Biochemist: At the edge of this site, a target glutamate faces two of the binder's arginines, beside a patch of leucines. The target is a predicted N-acetyltransferase, or possibly one domain of it: MTNTFNIVEVRNSTDLEDTLKLFLKYVEYAGSLGINLAFQDISKELESMPGKYSPPTGELLLARDSTTGKPLACVGLRPLEGSYCEMKRLYVCEEARGLGLGTAMVKKIMEAGKSLGYKQIRLDTVPIMNDAVELYKKCGFETISAYYDTPLENTIFLGCQL

The starting minibinder has 94 residues: SEKAEKMIDAFMLAVLIIREARAQGIDTPEMQALLKEVDKALDEIYANPGDESKYEYMIKLIKKFRDVFKKEYEKSGSKSPRLKELYEEINKLQ

In silico complex, binder last:
């Protein structure tokens, strides 16, 4: 299958810089919906990235348009306690929606989690951010109990065995 | 919004500069103090969704950071090609 996009592991400075910009767009998008992410120390995360998303315990993925090389999506994986990991910062650019890219990114980061030896991948999300919950469920995620305390109302926690 | 995109681009440049400058040994208390102000401004943006005056204030702080960084960069004699590229990019910030 000739893909409309290519998903790469972030391993060089050009890919990292493009991924950082997508992370910041994710943060601005959440803010535009009234979601306050200040409790997550976003500035420190950006300054230290790849940080907890670094090999061998983490992963960052970047999707690019196959023709133009334009960054279209990102997602990260970082360790939790024990044999668990967490998927963070899934963002798909508006112009790239409808291409199956969100699903492809989630499946690819799940493959990375399994390859790194994790037994369960977790995430949290706020339903007002739209159809992401249905995307996660189609990828095999199920609602689970909260695994950390969050000030964001109506947060849903999801998990999937790897 | 156009103002939010300008803020994102400016903030991104500041992040890239501090990352590379630290790798080159350029990290002064004045630069650190301005970055703390940038962090506080980010909290204000989160608390006030859609308020463009908060985006404008963030951009203003990043311009101050640029001016401080420019001084330290020129004194440093750094040969980093990446830091030079970032220096040139942030000087285009209007």
């Amino acid at each position: 299958m000739t893909n409309t996009f290519n998903i790469v592991e972030v391993r060089n400075s050009t890919d990292l810089e493009d991924t950082l910009k997508l992370f910041l767009k994710y943060v601005e998008y959440a803010g535009s919906l009234g979601i306050n992410l200040a409790f997550q120390d976003i500035s420190k995360e950006l300054e230290s990235m790849p940080g907890k998303y670094s090999p061998p315990t983490g992963e960052l993925l970047l999707a690019r348009d196959s023709t133009t090389g334009k960054p279209l999506a990102c997602v990260g994986l970082r360790p939790l306690e024990g044999s668990y990991c967490e998927m963070k910062r899934l963002y798909v650019c508006e112009e790239a929606r409808g291409l199956g890219l969100g699903t492809a990114m989630v499946k690819k980061i799940m493959e990375a989690g399994k390859s790194l030896g994790y037994k369960q991948i977790r995430l949290d999300t706020v339903p007002i951010m739209n159809d992401a919950v249905e995307l996660y469920k189609k990828c095999g995620f199920e609602t689970i109990s909260a695994y950390y305390d969050t000030p964001l109302e109506n947060t849903i926690f999801l998990g999937c065995q790897l | 919004s156009e103002k939010a995109e300008k803020m994102i681009d400016a903030f991104m440049l500041a992040v890239l500069i501090i990352r590379e400058a630290r790798a080159q040994g350029i990290d002064t208390p004045e630069m650190q103090a301005l970055l703390k102000e940038v962090d506080k401004a980010l909290d204000e943006i989160y608390a006030n969704p859609g308020d463009e005056s908060k985006y404008e204030y963030m951009i203003k702080l990043i311009k101050k950071f640029r001016d401080v960084f420019k001084k330290e960069y020129e004194k440093s004699g750094s040969k980093s090609p990446r830091l030079k590229e970032l220096y040139e990019e942030i000087n285009k910030l209007q």

Structural biologist: That is the target's Glu47, and the binder's first two helices cover most of the site. All structures and outcomes here come from computation, not experiment.

Biochemist: Binder Arg22 forms a salt bridge with that glutamate. Might R22W be expected to bind more poorly?

Structural biologist: Yes, far poorer binding is expected, with no reliable placement on the target. Tryptophan is bulky and neutral, so losing the charge pairing is a likely cause. The starting design remains the current lead.

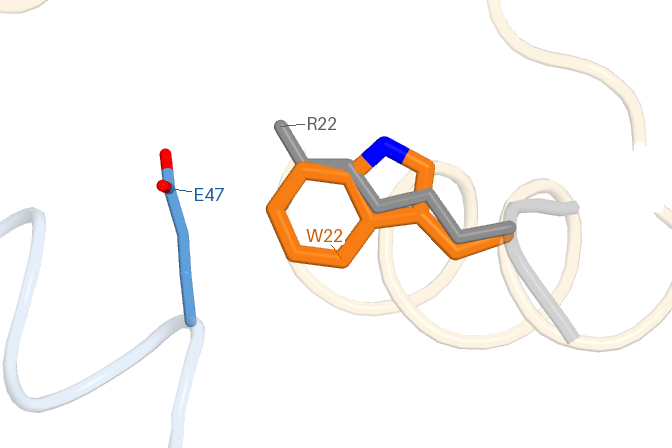
R22W near target Glu47, with the old side chain gray, the new one orange and the target blue. These views use one predicted model apiece and draw its polar contacts as dashes; the description keeps to bonds found in a majority of the models.

Biochemist: Binder Phe11 rests on target Leu24 and Leu46. Is the design a worse binder after F11Y?

Structural biologist: No, it should bind about the same. Tyrosine keeps both contacts and hydrogen-bonds to target Ser43, perhaps only repaying the cost of taking its hydroxyl out of water. Phe11 stays.

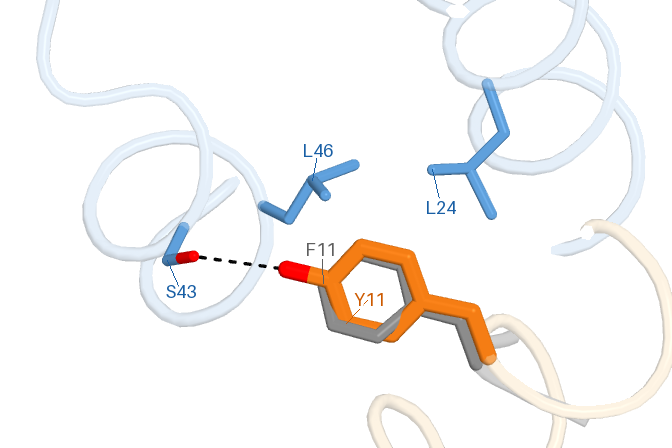
F11Y with target Leu24, Ser43 and Leu46.

Biochemist: Binder Ile8 lies against target Leu24 and Glu28. Binder Arg19 touches target Leu20 and Glu47 and hydrogen-bonds to the backbone of Leu46, Glu47 and Met49. I8V with R19Q: good idea or bad?

Structural biologist: Bad; predicted binding drops steeply, and the pose is uncertain. Shorter, neutral glutamine probably cannot reproduce those hydrogen bonds, though the smaller valine may share the blame.

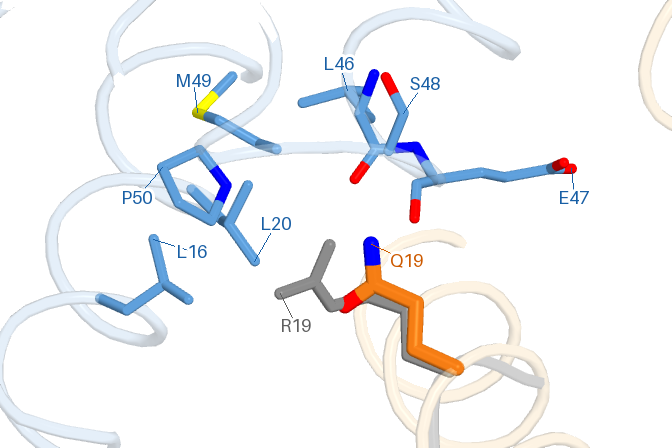
R19Q with target Leu20, Leu46, Glu47 and Met49.

Biochemist: Next, F11N, R22M and L42N alter the binder's ring on the leucines, its bridge to Glu47, and a leucine grazing target Ser43. Does binding improve?

Structural biologist: No, it is predicted to decline sharply, and no convincing complex emerges. Two hydrophobic residues turn polar and a charge disappears, so the causes cannot be separated.

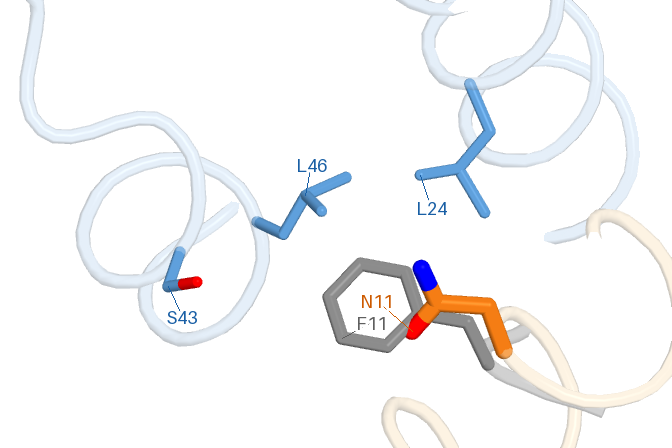
F11N with target Leu24, Ser43 and Leu46.

Biochemist: Would L42S alone be a step backward, given binder Leu42's faint contact with target Ser43?

Structural biologist: Yes, modelled binding worsens. Serine makes no lasting contact, and binder Ala4 and Tyr46 lose target Glu28 and Ala38, respectively. Leucine's bulk may help seat the helices.

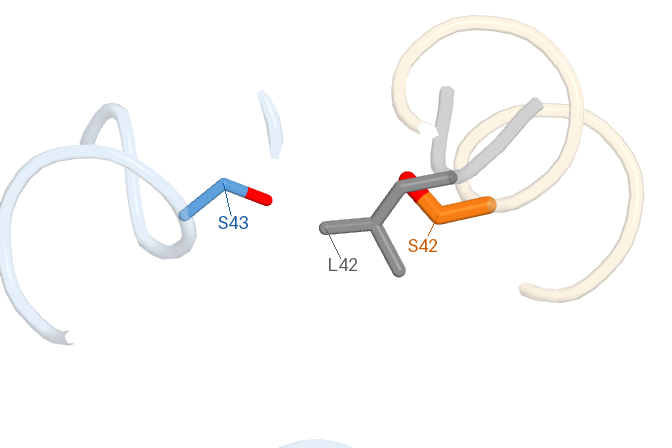
L42S near target Ser43.

Biochemist: Binder Tyr46 nestles among target Val27, Asn36, Leu37 and Ala38. Might Y46F be expected to weaken binding?

Structural biologist: No, it should bind better, and it becomes the current lead. Phenylalanine keeps those neighbors and adds target Gly31 and Ile42. Without the hydroxyl, the ring probably settles more easily into this largely nonpolar spot.

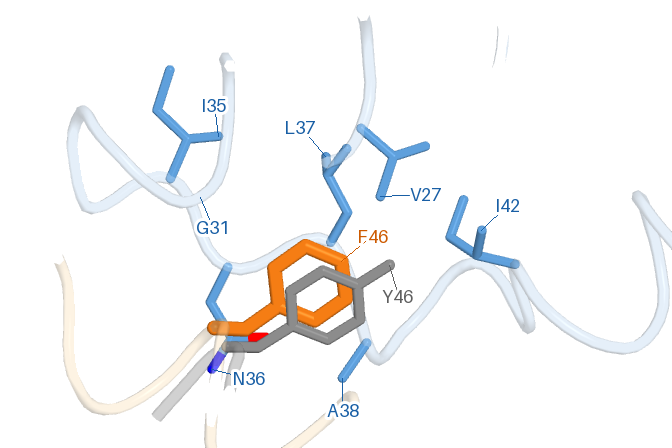
Y46F with target Val27, Gly31, Asn36, Leu37, Ala38 and Ile42.

Biochemist: Binder Asp43 just brushes target Ala38. Is D43H worse than the current lead?

Structural biologist: No, it is predicted to bind better, and we keep it. Histidine rests against Ala38, and binder Asp39 gains packing on target Ser43. A mostly neutral ring plausibly suits a methyl group better than a carboxylate does.

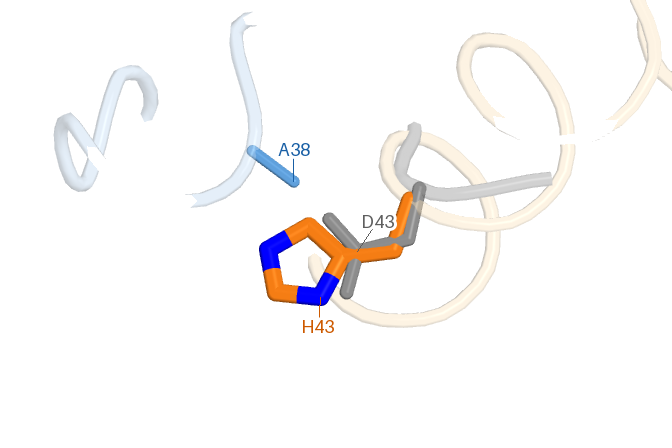
D43H beside target Ala38.

Biochemist: Binder Leu16 leans on target Glu17, and Arg22 still pairs with target Glu47. Is L16K with R22Y a good move?

Structural biologist: No, predicted affinity falls a long way. Lysine still touches Glu17, but tyrosine finds no stable partner, and binder Phe11 and Val15 leave target Leu46. The missing bridge may matter, but either edit could be responsible.

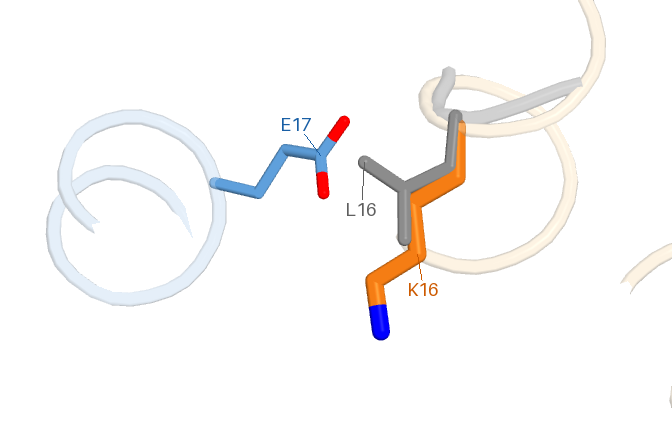
L16K beside target Glu17.

Biochemist: Does L16I, at that same contact with target Glu17, improve on the current lead?

Structural biologist: No, computed binding is much weaker. Isoleucine still meets Glu17, yet binder Val15 again loses target Leu46, and Arg19 stops packing against target Glu47. With both replacements, leucine's particular shape may be missed in positioning the helix, though the contacts hardly explain so large a drop.

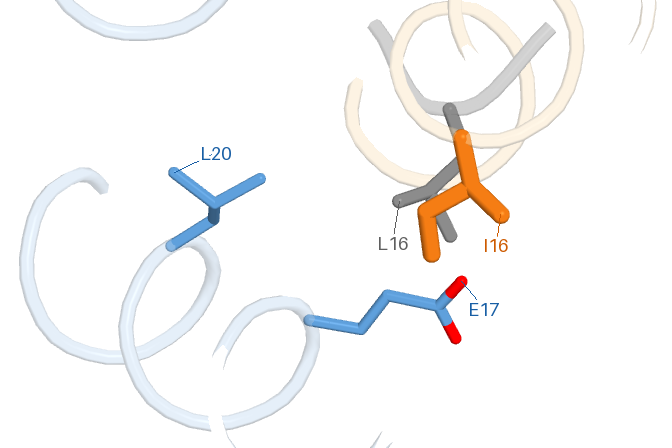
L16I with target Glu17 and Leu20.

Biochemist: Binder Ala47 only skims target Asn36. Would A47G set us back?

Structural biologist: Yes, binding is expected to worsen. Glycine skims Asn36 too, while binder Pro49 loses target Gly34. Glycine's flexibility may loosen the end of the second helix.

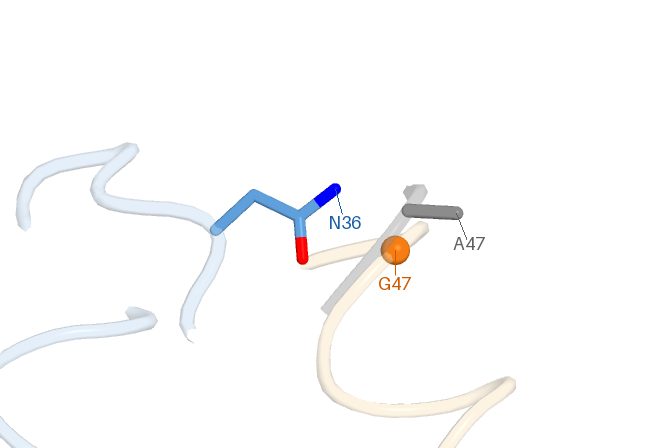
A47G near target Asn36.

Biochemist: Binder Ile18 scarcely reaches target Glu47, while Asp51 and Tyr87 have no regular target contact. Might I18V, D51N and Y87K together bind more poorly?

Structural biologist: No, they should bind better, giving a new current lead. Valine packs against Glu47, and the other two remain off the interface. Binder Glu5 gains salt bridges to target Lys21 and Lys25, while a few packing contacts go. A small repositioning could explain it, but no single edit can be credited.

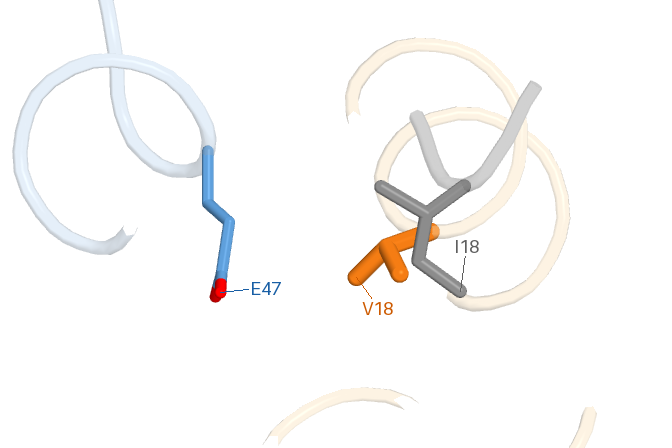
I18V beside target Glu47.

Biochemist: Besides those Glu5 bridges, binder Met12 covers target Glu17, Leu20 and Leu24, and binder Asp39 hydrogen-bonds to target Ser43 and the backbone of Ile42 and Ser43. Is the binder worse after E5D, M12N and D39M?

Structural biologist: Yes, far worse by prediction, with no trustworthy pose. Shortening the acid, putting an amide against leucines and removing a hydrogen-bond acceptor could each contribute.

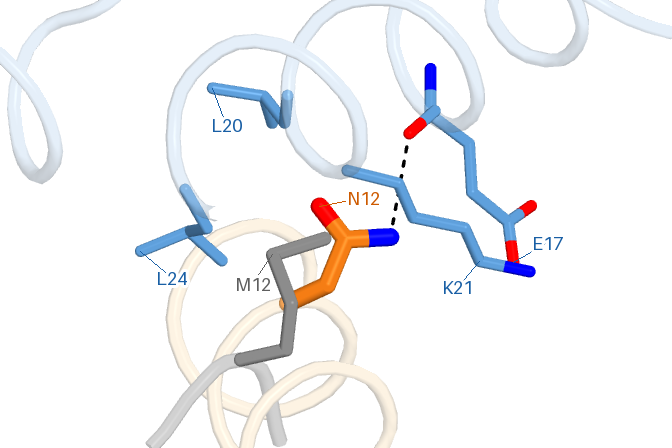
M12N with target Glu17, Leu20, Lys21 and Leu24.

Biochemist: What about M12L alone, over those same three target residues: good idea or bad?

Structural biologist: Good; predicted affinity rises, and this is now the current lead. Leucine contacts target Leu20 and Lys21, while binder Phe11 loses target Leu46. The contacts alone don't explain the gain; perhaps a less flexible hydrophobic side chain costs less to fix in place.

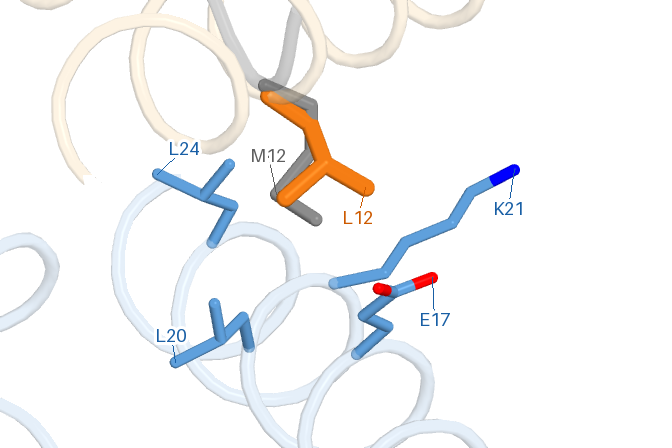
M12L with target Glu17, Leu20, Lys21 and Leu24.

Biochemist: Leu12 now sits there, binder Phe11 touches target Leu24 and Ser43, and binder Lys36 grazes target Asp41 and Ser43. Do F11W, L12D and K36Y improve binding?

Structural biologist: No, predicted binding declines heavily, and the binder has no dependable placement. Aspartate would put a charge against target Leu20 and near Glu17, a plausible problem, but the two larger rings may also interfere.

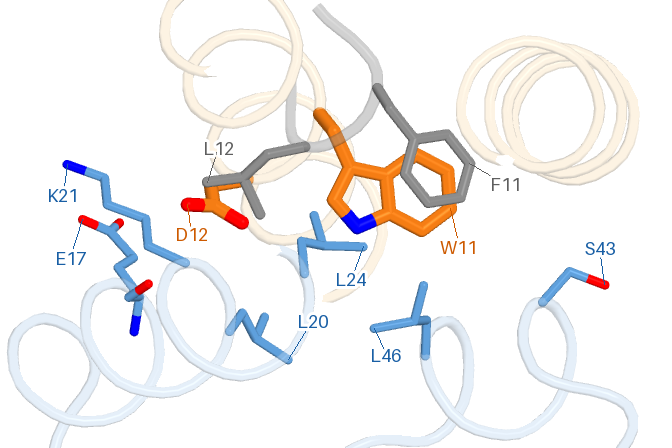
L12D and F11W with target Glu17, Leu20, Lys21, Leu24, Ser43 and Leu46.

Biochemist: Binder Asp39 still hydrogen-bonds to target Ile42 and Ser43, near Asp41's like charge, and binder Leu42 now lightly touches target Leu24. Would D39E with L42M be a step backward?

Structural biologist: No, a predicted step forward, so both join the current lead. Glutamate preserves aspartate's contacts and methionine packs onto Leu24, although binder His43 loses a hydrogen bond to target Ala38's backbone. Longer reach may help, but neither edit appears alone.

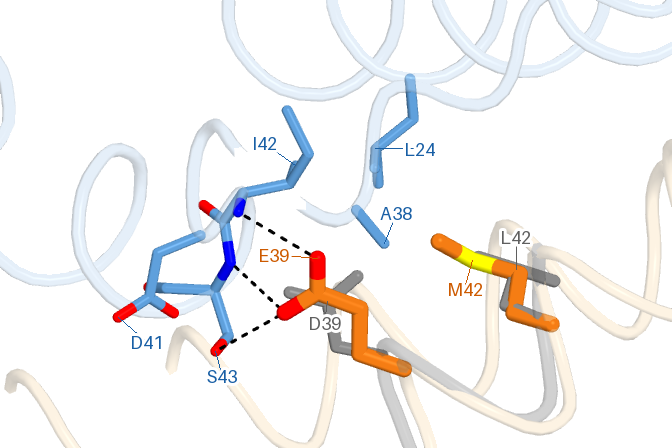
D39E and L42M with target Leu24, Asp41, Ile42 and Ser43.

Biochemist: Binder Arg19 still holds the target backbone at Leu46, Glu47 and Met49. Might R19Y be expected to bind more poorly?

Structural biologist: Yes, poorer binding is expected. The binder adopts a different pose, with tyrosine against target Asn12, Ser13, Leu16 and Pro50. Like glutamine, tyrosine lacks arginine's array of hydrogen-bond donors, which probably anchors the original arrangement.

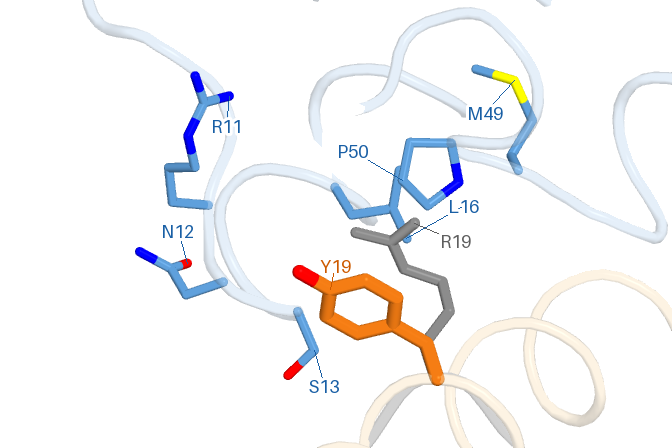
R19Y with target Asn12, Ser13, Leu16 and Pro50.

Biochemist: Binder Asp27, in a loop, and Ser53, in the third helix, make no consistent target contact. Is the design worse after D27N and S53K?

Structural biologist: No, it should bind about the same, probably because both new residues also stay clear of the target. The current lead stands.

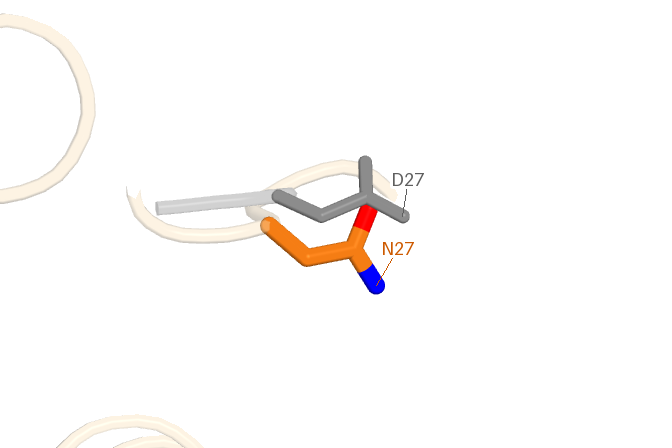
D27N, with no target residue close enough to draw.

Biochemist: Which design is best overall?

Structural biologist: The one carrying M12L, I18V, D39E, L42M, D43H, Y46F, D51N and Y87K. Its modelled interface is confident, and its predicted binding is far better than the starting design's: SEKAEKMIDAFLLAVLIVREARAQGIDTPEMQALLKEVEKAMHEIFANPGNESKYEYMIKLIKKFRDVFKKEYEKSGSKSPRLKELKEEINKLQ

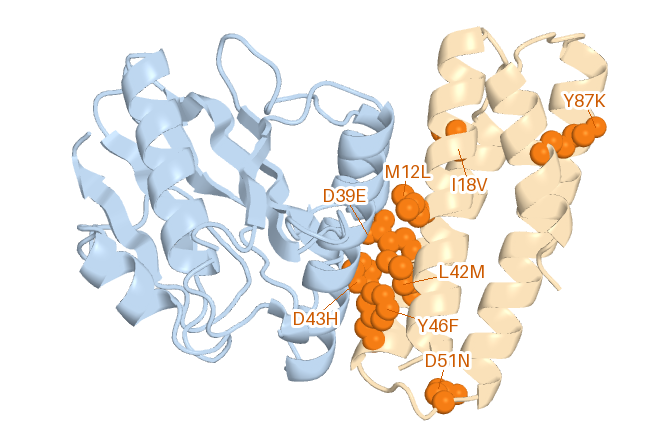
The final complex, with the target pale blue, the binder pale orange and side chains that differ from the start as orange spheres.

Biochemist: So what does this target want from a binder?

Structural biologist: The predictions favor a hydrophobic center with matched charges around it. Binder Ile8, Phe11, Leu12, Val15 and Met42 cover target Leu20, Leu24 and Leu46, with tyrosine tolerated at binder position 11. Beside them, the binder does best with leucine at 16, histidine at 43 against target Ala38, and phenylalanine at 46 against target Val27.

At the rim, they favor binder Arg19 for the target backbone around Glu47, Arg22 for that glutamate's charge, and an acid at 39 to hydrogen-bond with target Ile42 and Ser43. The best model also pairs binder Glu5 and Asp9 with target Lys21, and binder Arg82 with target Glu17.

They argue against replacing Arg19, Arg22 or Leu16, against serine at binder position 42 or glycine at 47, and, less certainly because those edits come in groups, against small polar residues at 11 and 12.